# Designing a minibinder for a DUF6262 family protein

The target is a DUF6262 family protein from Priestia endophytica, possibly a single domain of it: MTKYNRREQLQAVHRARRADTKQKIEAAIQQLIQSSQSINFNSVSKEAGISKATLYNTPQLRKQVETLRQQ

The starting minibinder is: MSEDEDDDDYEDLLGLIKTLLETFPDNPELYDKLQAIYNILEEAEGSEPPSPIIKKLYKEINKILDAYDEEEEED

Predicted starting complex, target first:
Amino acid sequence: MTKYNRREQLQAVHRARRADTKQKIEAAIQQLIQSSQSINFNSVSKEAGISKATLYNTPQLRKQVETLRQQ
Amino acid sequence: MSEDEDDDDYEDLLGLIKTLLETFPDNPELYDKLQAIYNILEEAEGSEPPSPIIKKLYKEINKILDAYDEEEEED
């Protein structure tokens, strides 16, 4: 019988999903900058192909979008 | 469609609502809608709602955020 921590397994799945989300947001921001397009929550979420809820749930990148939006 | 895959975690939902309530203190309509959702979840007192309910609440939050961001980010 294989013992493993189900909480740890679920945490690994969540980390992988968040890493994928972070990569999508970072790529979207870089693409918008390269295209000289406005950076805001609408444009980043659309470019990244993610929901607003997901973007707001990514705190570091949410703050980056807030900062870039104000420039 | 991949957005819905990330919009299904109950603990993330609770944290998101709390964070958004702190983010939008100046908009009473958004605040009231978010507070109403939070109150429903708080009354459940740690009883996780069924997954379809969680996804529906995420969709309501996304609708709220889409409307808010559209008004604030026209430039």

Every structure and outcome below is a computed prediction, and none has been verified by measurement.

## Round 1: p.Asp4Glu, p.Glu72Met, p.Glu73Asp

In the binder, Asp4 in the N-terminal loop and Glu72 in helix 3 have no lasting target contact, while Glu73 rests on the target's Asn40. The three substitutions give a better predicted binder, which becomes the best design so far. Asp73 stays on Asn40, Met72 grazes the target's Arg69 and Glu4 remains free, so the contacts hardly explain the gain.

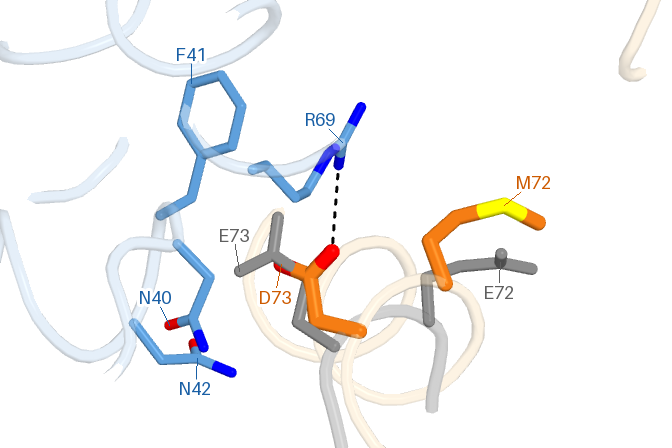
Substitutions p.Glu73Asp and p.Glu72Met with the target's Asn40, Asn42 and Arg69, showing old side chains in gray, new ones in orange and target residues in blue. Here and below, any dashes link polar atoms that lie close in one sampled model; the text goes by what most predictions agree on, which may be fewer bonds.

## Round 2: p.Leu16Tyr

Leu16, in binder helix 1, nestles against the target's Ala53, Tyr56 and Asn57. Predicted affinity for p.Leu16Tyr is severely compromised. The variant has no reliable placement on the target, probably because tyrosine's rigid ring is too bulky for a space that suits leucine.

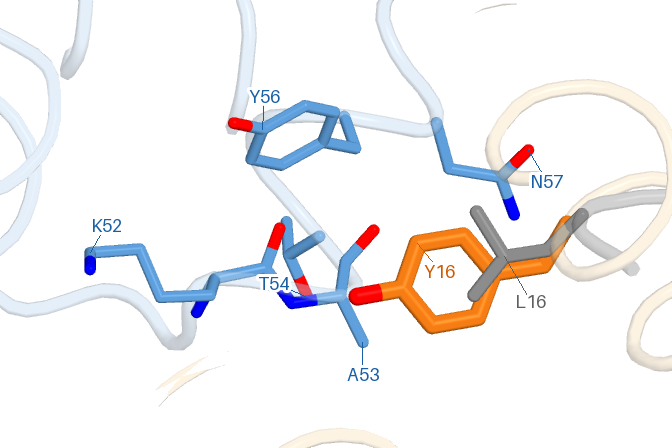
Substitution p.Leu16Tyr, overlaid on the earlier pose, with the target's Ala53, Tyr56 and Asn57.

## Round 3: p.Asp8Pro, p.Tyr68Phe, p.Asp69Asn

The binder's loop residue Asp8 forms a salt bridge with the target's Arg17. In helix 3, Tyr68 brushes the target's Tyr56, while Asp69 lies against Phe41, pairs with Lys52 and hydrogen-bonds to Tyr56. The variant's modelled grip loosens sharply, leaving its position uncertain. Removing the charges behind both salt bridges is a plausible cause, though no substitution is isolated.

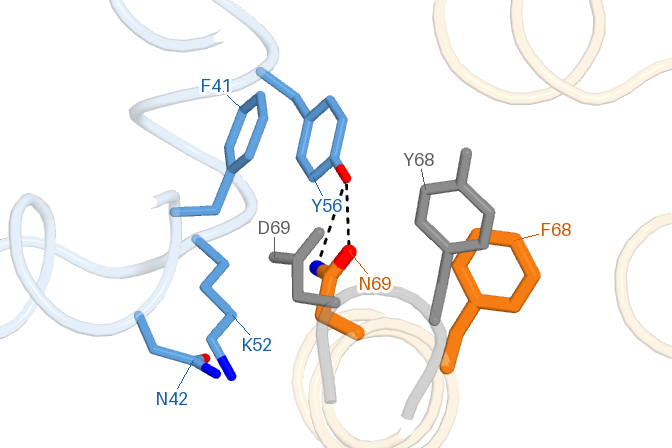
Substitutions p.Asp69Asn and p.Tyr68Phe with the target's Phe41, Lys52 and Tyr56.

## Round 4: p.Met1Ser, p.Asp7Glu, p.Glu74Asn

The binder's Asp7 hydrogen-bonds to the target's Ser51 and Thr54; Met1 and Glu74 hold nothing steadily. The prediction is essentially no change in binding, and the substitutions are not kept. The longer Glu7 retains only the Ser51 bond, and the binder's Asp8 and Asp12 lose their links to the target's Arg17 and Asn57. Why this costs so little is unclear.

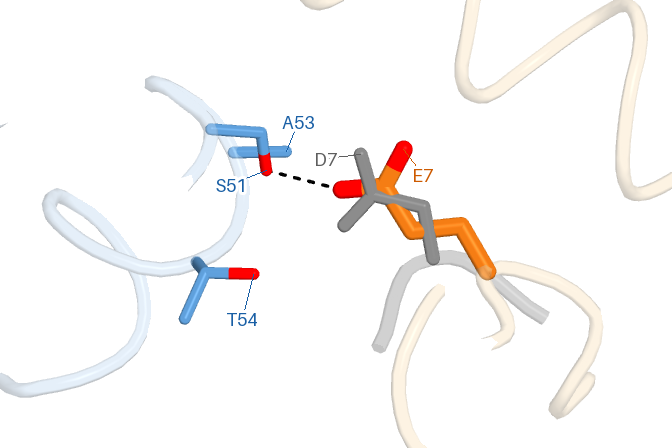
Substitution p.Asp7Glu with the target's Ser51 and Thr54.

## Round 5: p.Glu5Val, p.Leu16Gln, p.Leu20Ala

The binder's Glu5 only skims the target's Arg17, while Leu16 and Leu20 both press on the target's Tyr56. Computed affinity is badly compromised, and no convincing complex emerges. Polar glutamine and small alanine likely strip away the hydrophobic surface that covers the tyrosine ring.

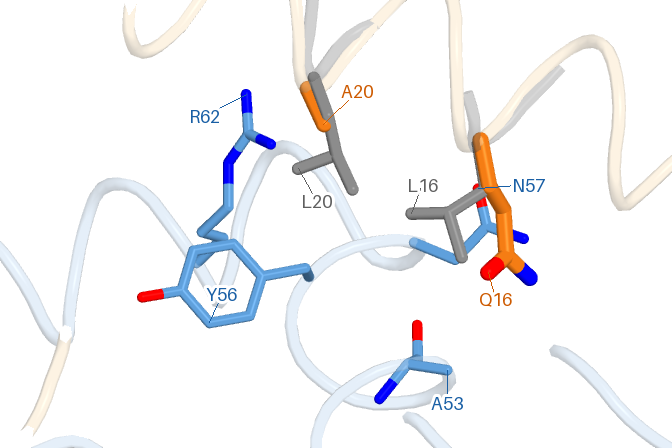
Substitutions p.Leu16Gln and p.Leu20Ala, overlaid on the earlier pose, with the target's Ala53, Tyr56 and Asn57.

## Round 6: p.Asp9Glu, p.Asp12Ser, p.Lys56Glu

The binder's Asp9 hydrogen-bonds to the target's His14, Asp12 has a backbone hydrogen bond with the target's Asn57, and the binder's Lys56 has no steady partner. The predicted grip loosens. None of the new residues holds the target, and the binder shifts, losing the bonds of Asp7 and Asp8. New contacts from Glu5 and Met72, to the target's Arg17 and Arg69 respectively, apparently cannot compensate.

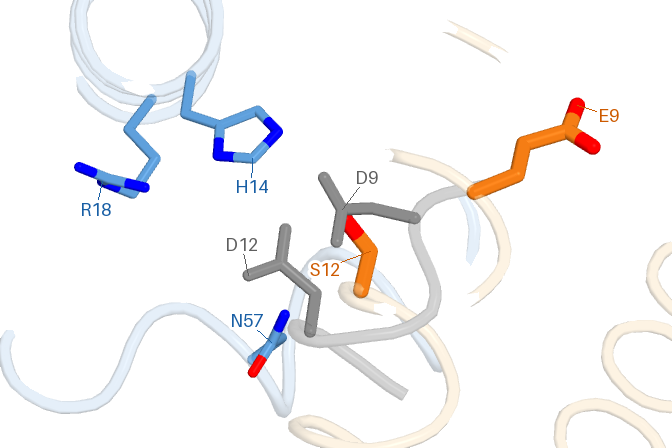
Substitutions p.Asp9Glu and p.Asp12Ser with the target's His14, Arg18 and Asn57.

## Round 7: p.Glu3Ala, p.Thr23Leu, p.Glu70Arg

In the binder, Glu3 leans on the target's Ser51, Thr23 in helix 1 hydrogen-bonds to the target's Arg62, and Glu70 brushes the target's Asn42. The result is a far better predicted binder, and all three substitutions carry forward.

Ala3 tucks against the target's Ile50, and its backbone hydrogen-bonds to that of Ser51; a small side chain may let the loops draw together. Leu23 lays a nonpolar surface on the target's Tyr56 and Arg62, although the binder's Phe24 leaves Tyr56. Arg70 still only brushes Asn42. Positions 3 and 23 look like the main contributors, but their shares cannot be separated.

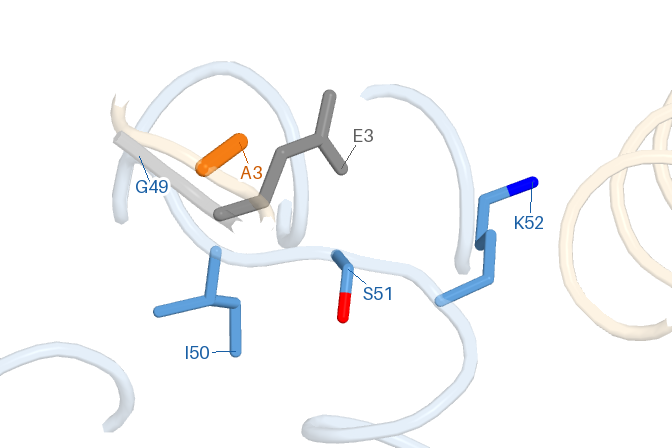
Substitution p.Glu3Ala with the target's Gly49, Ile50 and Ser51.

## Round 8: p.Ala3Glu, p.Asp8Tyr, p.Asp12Ser

The binder's Ala3 holds the target's Ile50 and Ser51, Asp8 pairs with Arg17, and Asp12 bonds to Asn57. Predicted affinity is heavily compromised. Glu3 and Tyr8 find no stable partner, Ser12 just reaches the target's His14, and the binder's Asp7 loses its bond to Ser51. The N-terminal loop seems to lose several anchors at once.

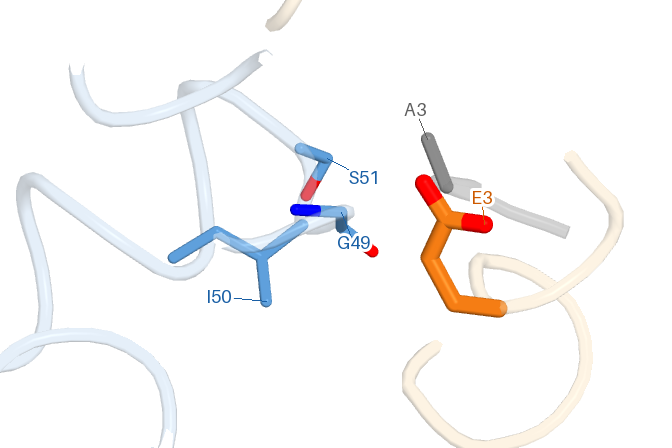
Substitution p.Ala3Glu with the target's Gly49, Ile50 and Ser51.

## Round 9: p.Ala3Val, p.Leu65Tyr, p.Asp69Gly

Ala3 sits on the target's Ile50, while Leu65 and Asp69 in binder helix 3 both meet the target's Lys52 and Tyr56. The modelled grip loosens drastically, with no dependable binding arrangement. Glycine removes a salt bridge and tends to destabilize helices, and tyrosine or valine may crowd their sites; any of these could contribute.

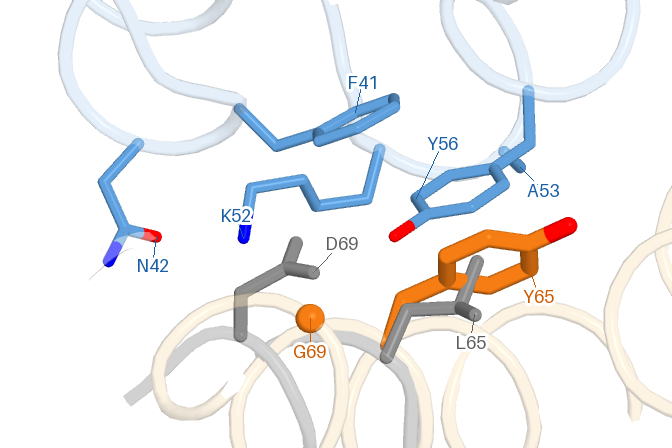
Substitutions p.Asp69Gly and p.Leu65Tyr, overlaid on the earlier pose, with the target's Phe41, Lys52 and Tyr56.

## Round 10: p.Asp7Asn, p.Leu65Arg, p.Asp73Leu

The binder's Asp7 bonds to the target's Ser51 and Thr54, Leu65 lies on Lys52 and Tyr56, and Asp73 touches Asn40 and hydrogen-bonds to Asn42. These substitutions make a far worse predicted binder that cannot be placed with confidence. Arg65 would put a bulky positive group beside the target's Lys52, while the loss of both aspartates may also matter.

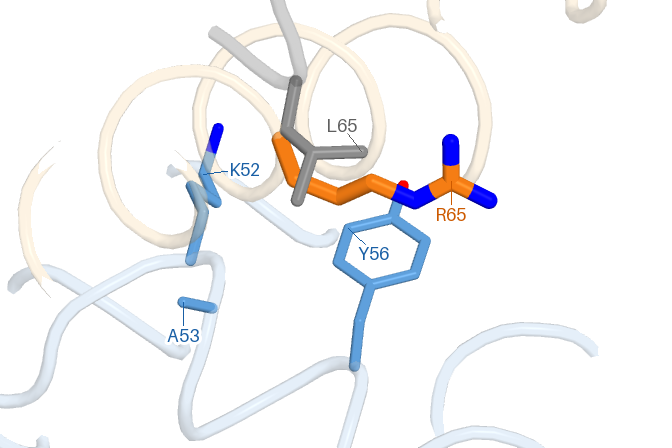
Substitution p.Leu65Arg, overlaid on the earlier pose, with the target's Lys52, Ala53 and Tyr56.

## Round 11: p.Leu23Trp

The binder's Leu23 rests on the target's Tyr56 and Arg62. Predicted affinity for p.Leu23Trp is improved, making this the best design so far. Tryptophan keeps those contacts and extends to the target's Lys63 and Glu66, its broad ring probably suiting the long carbon stems of these charged residues. The binder's Thr19 also gains a hydrogen bond to Arg62, and Phe24 returns to Tyr56.

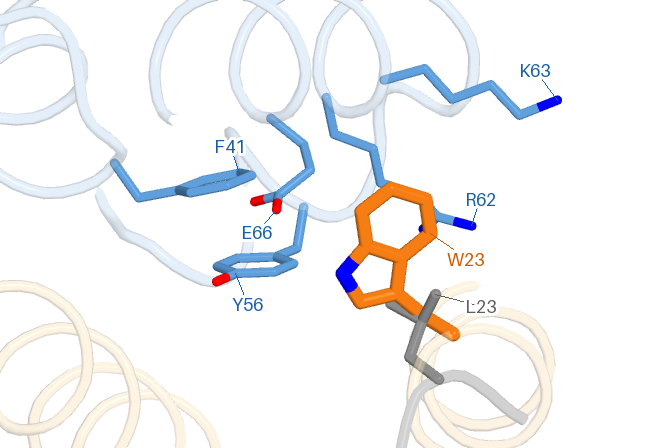
Substitution p.Leu23Trp with the target's Tyr56, Arg62, Lys63 and Glu66.

## Round 12: p.Asp8Tyr, p.Gly15Asn, p.Trp23Leu

The binder's Asp8 pairs with the target's Arg17, Gly15 grazes Asn57, and Trp23 spans Tyr56, Arg62, Lys63 and Glu66. The computed grip loosens greatly. Tyr8 touches Arg17 and Thr54 without a salt bridge, Asn15 adds little, and Leu23 falls short of Lys63 and Glu66. The binder's Ala3 also lets go, so the damage is probably shared between the loop and helix 1.

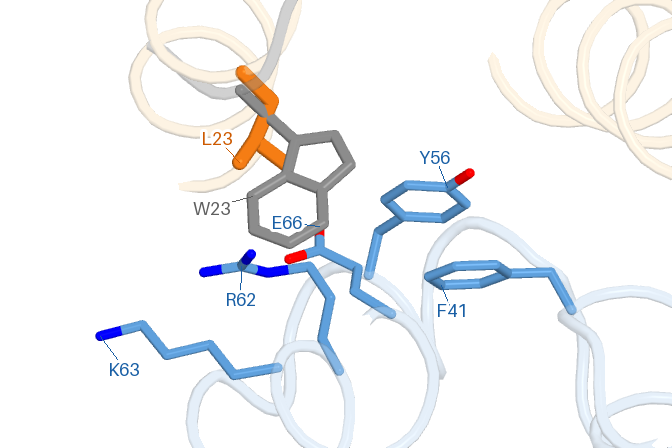
Substitution p.Trp23Leu with the target's Tyr56, Arg62, Lys63 and Glu66.

## Round 13: p.Asn62Glu

Asn62, in binder helix 3, hydrogen-bonds to the backbone of the target's Ala53. The substitution yields a far worse predicted binder. Glu62 keeps that bond, adds one to the backbone of the target's Lys52 and touches Ser51, but the binder shifts and Ala3 loses Ile50 and Ser51. The longer side chain seems to win local contacts at the expense of the overall fit.

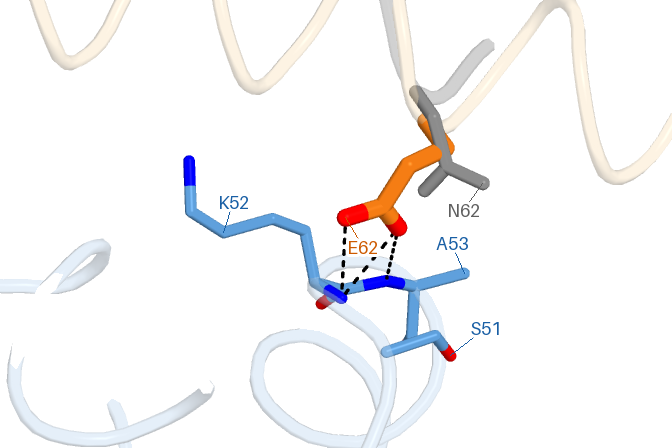
Substitution p.Asn62Glu with the target's Ser51, Lys52 and Ala53.

## Round 14: p.Asp8Tyr

The binder's Asp8 offers its negative charge to the target's Arg17. Modelled affinity for p.Asp8Tyr alone is compromised. Tyr8 hydrogen-bonds to the target's Thr54, and the binder's Asp12 takes up Arg17, but Asp6 loses its own salt bridge there and Ala3 detaches. Aspartate at position 8 likely helps keep the whole loop in place.

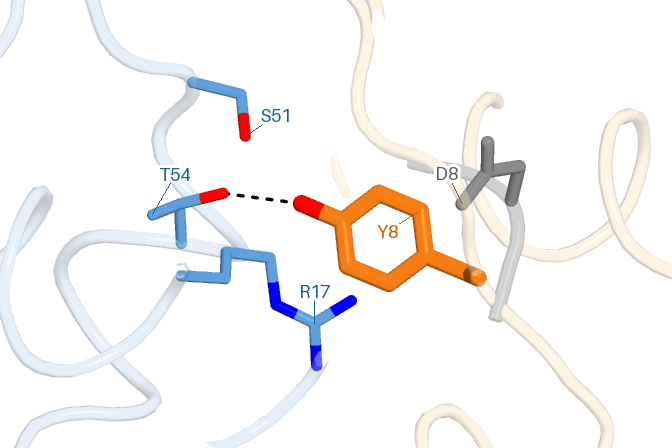
Substitution p.Asp8Tyr with the target's Arg17, Ser51 and Thr54.

## Round 15: p.Leu65Phe

The binder's Leu65 fits against the target's Lys52 and Tyr56. The predicted grip of the p.Leu65Phe variant loosens sharply, and no trustworthy pose remains. Phenylalanine is hydrophobic too, so size and shape are the likely problem, consistent with the variants carrying tyrosine or arginine here.

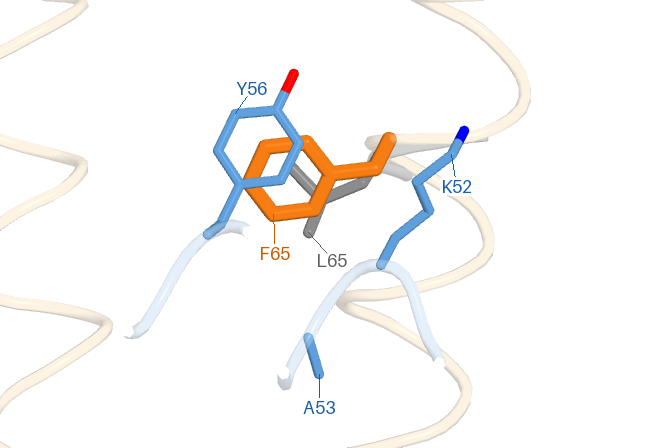
Substitution p.Leu65Phe, overlaid on the earlier pose, with the target's Lys52, Ala53 and Tyr56.

## Round 16: p.Trp23Leu, p.Pro25Lys, p.Glu48Lys

Trp23 covers the patch around the target's Arg62, whereas the binder's loop residues Pro25 and Glu48 make no lasting contact. The prediction is a far worse binder. Leu23 gives up the target's Lys63 and Glu66, Ala3 detaches, and neither new lysine engages. Beyond the lost tryptophan, added positive charge may be unwelcome near such a basic surface, or losing proline may unsettle its loop.

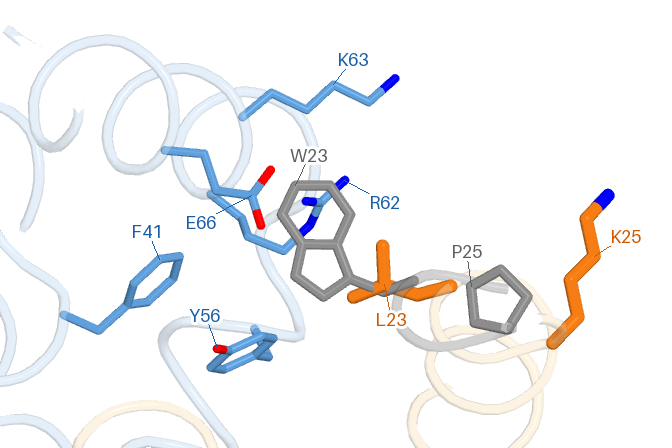
Substitutions p.Trp23Leu and p.Pro25Lys with the target's Tyr56, Arg62, Lys63 and Glu66.

## Round 17: p.Asp8Tyr, p.Tyr10Phe, p.Leu21Ile

The binder's Asp8 pairs with the target's Arg17; Tyr10 and Leu21 in helix 1 have no steady target partner. Computed affinity is severely compromised. Tyr8 merely rests on Arg17, Asp6 loses its salt bridge and Ala3 its backbone bond. Phe10 and Ile21 stay off the target, so contacts do not clearly explain why this fares worse than p.Asp8Tyr alone.

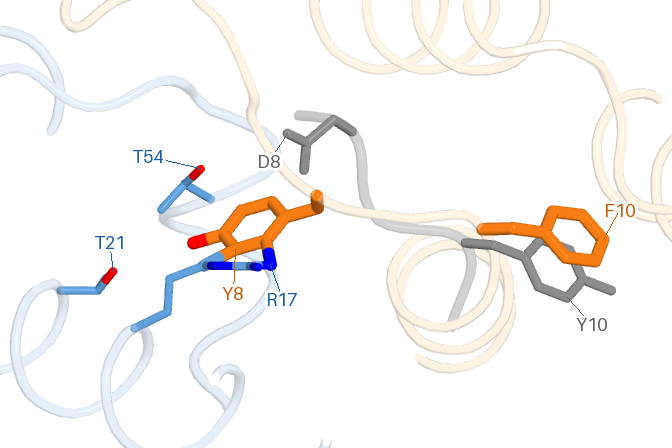
Substitutions p.Asp8Tyr and p.Tyr10Phe with the target's Arg17, Thr21 and Thr54.

## Round 18: p.Tyr10Phe, p.Trp23Leu, p.Asn62Glu

The binder's Tyr10 makes no steady contact, Trp23 reaches from the target's Tyr56 to Glu66, and Asn62 bonds to the backbone of the target's Ala53. The modelled grip loosens greatly. Leu23 covers less surface, Glu62 again spreads onto the target's Ser51 and Lys52, and the binder's Ala3 and Asp8 lose their partners. This fits the separate comparisons at positions 23 and 62.

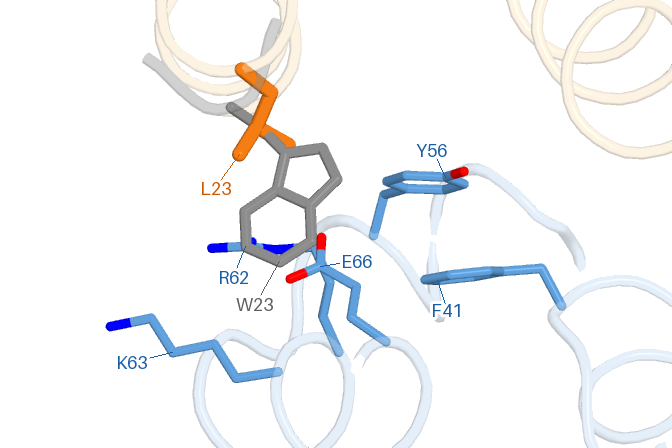
Substitution p.Trp23Leu with the target's Tyr56, Arg62, Lys63 and Glu66.

## What this target wants from a binder

The best design overall comes from round 11 and is predicted to bind far better than the start. It carries p.Glu3Ala, p.Asp4Glu, p.Thr23Trp, p.Glu70Arg, p.Glu72Met and p.Glu73Asp.

Its sequence is: MSAEEDDDDYEDLLGLIKTLLEWFPDNPELYDKLQAIYNILEEAEGSEPPSPIIKKLYKEINKILDAYDREMDED

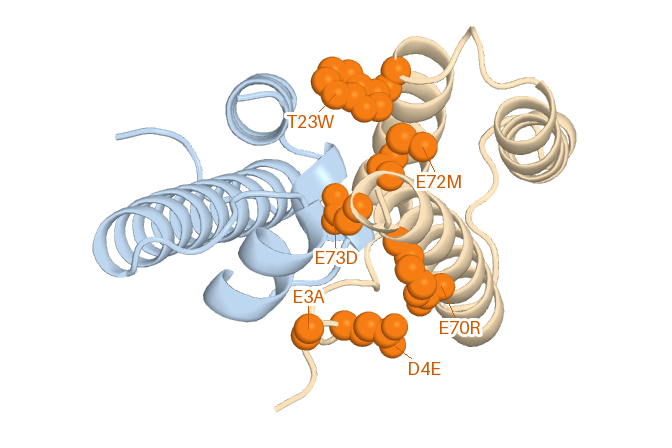
The final complex, with the target in pale blue, the binder in pale orange and side chains that differ from the start as orange spheres.

The predictions favor a close-fitting hydrophobic cover for the target's Tyr56, built from the binder's Leu16, Leu20, Phe24 and Leu65. Aromatic rings fare badly at positions 16 and 65, while position 23 has room for tryptophan, which reaches the target's Arg62, Lys63 and Glu66.

Around that core, they favor short polar side chains. The binder's Asp66 and Asp69 pair with the target's Lys52, Asp6 and Asp8 with Arg17, Asp7 with Ser51 and Thr54, and Asp9 with His14. Asn62 meets the backbone of the target's Ala53, and a small Ala3 appears to help pin the loop to Ile50 and Ser51.

The predictions argue against enlarging the snug leucines, removing the salt-bridging aspartates or putting glutamate at position 62, where new local contacts come with the loss of the loop's anchor.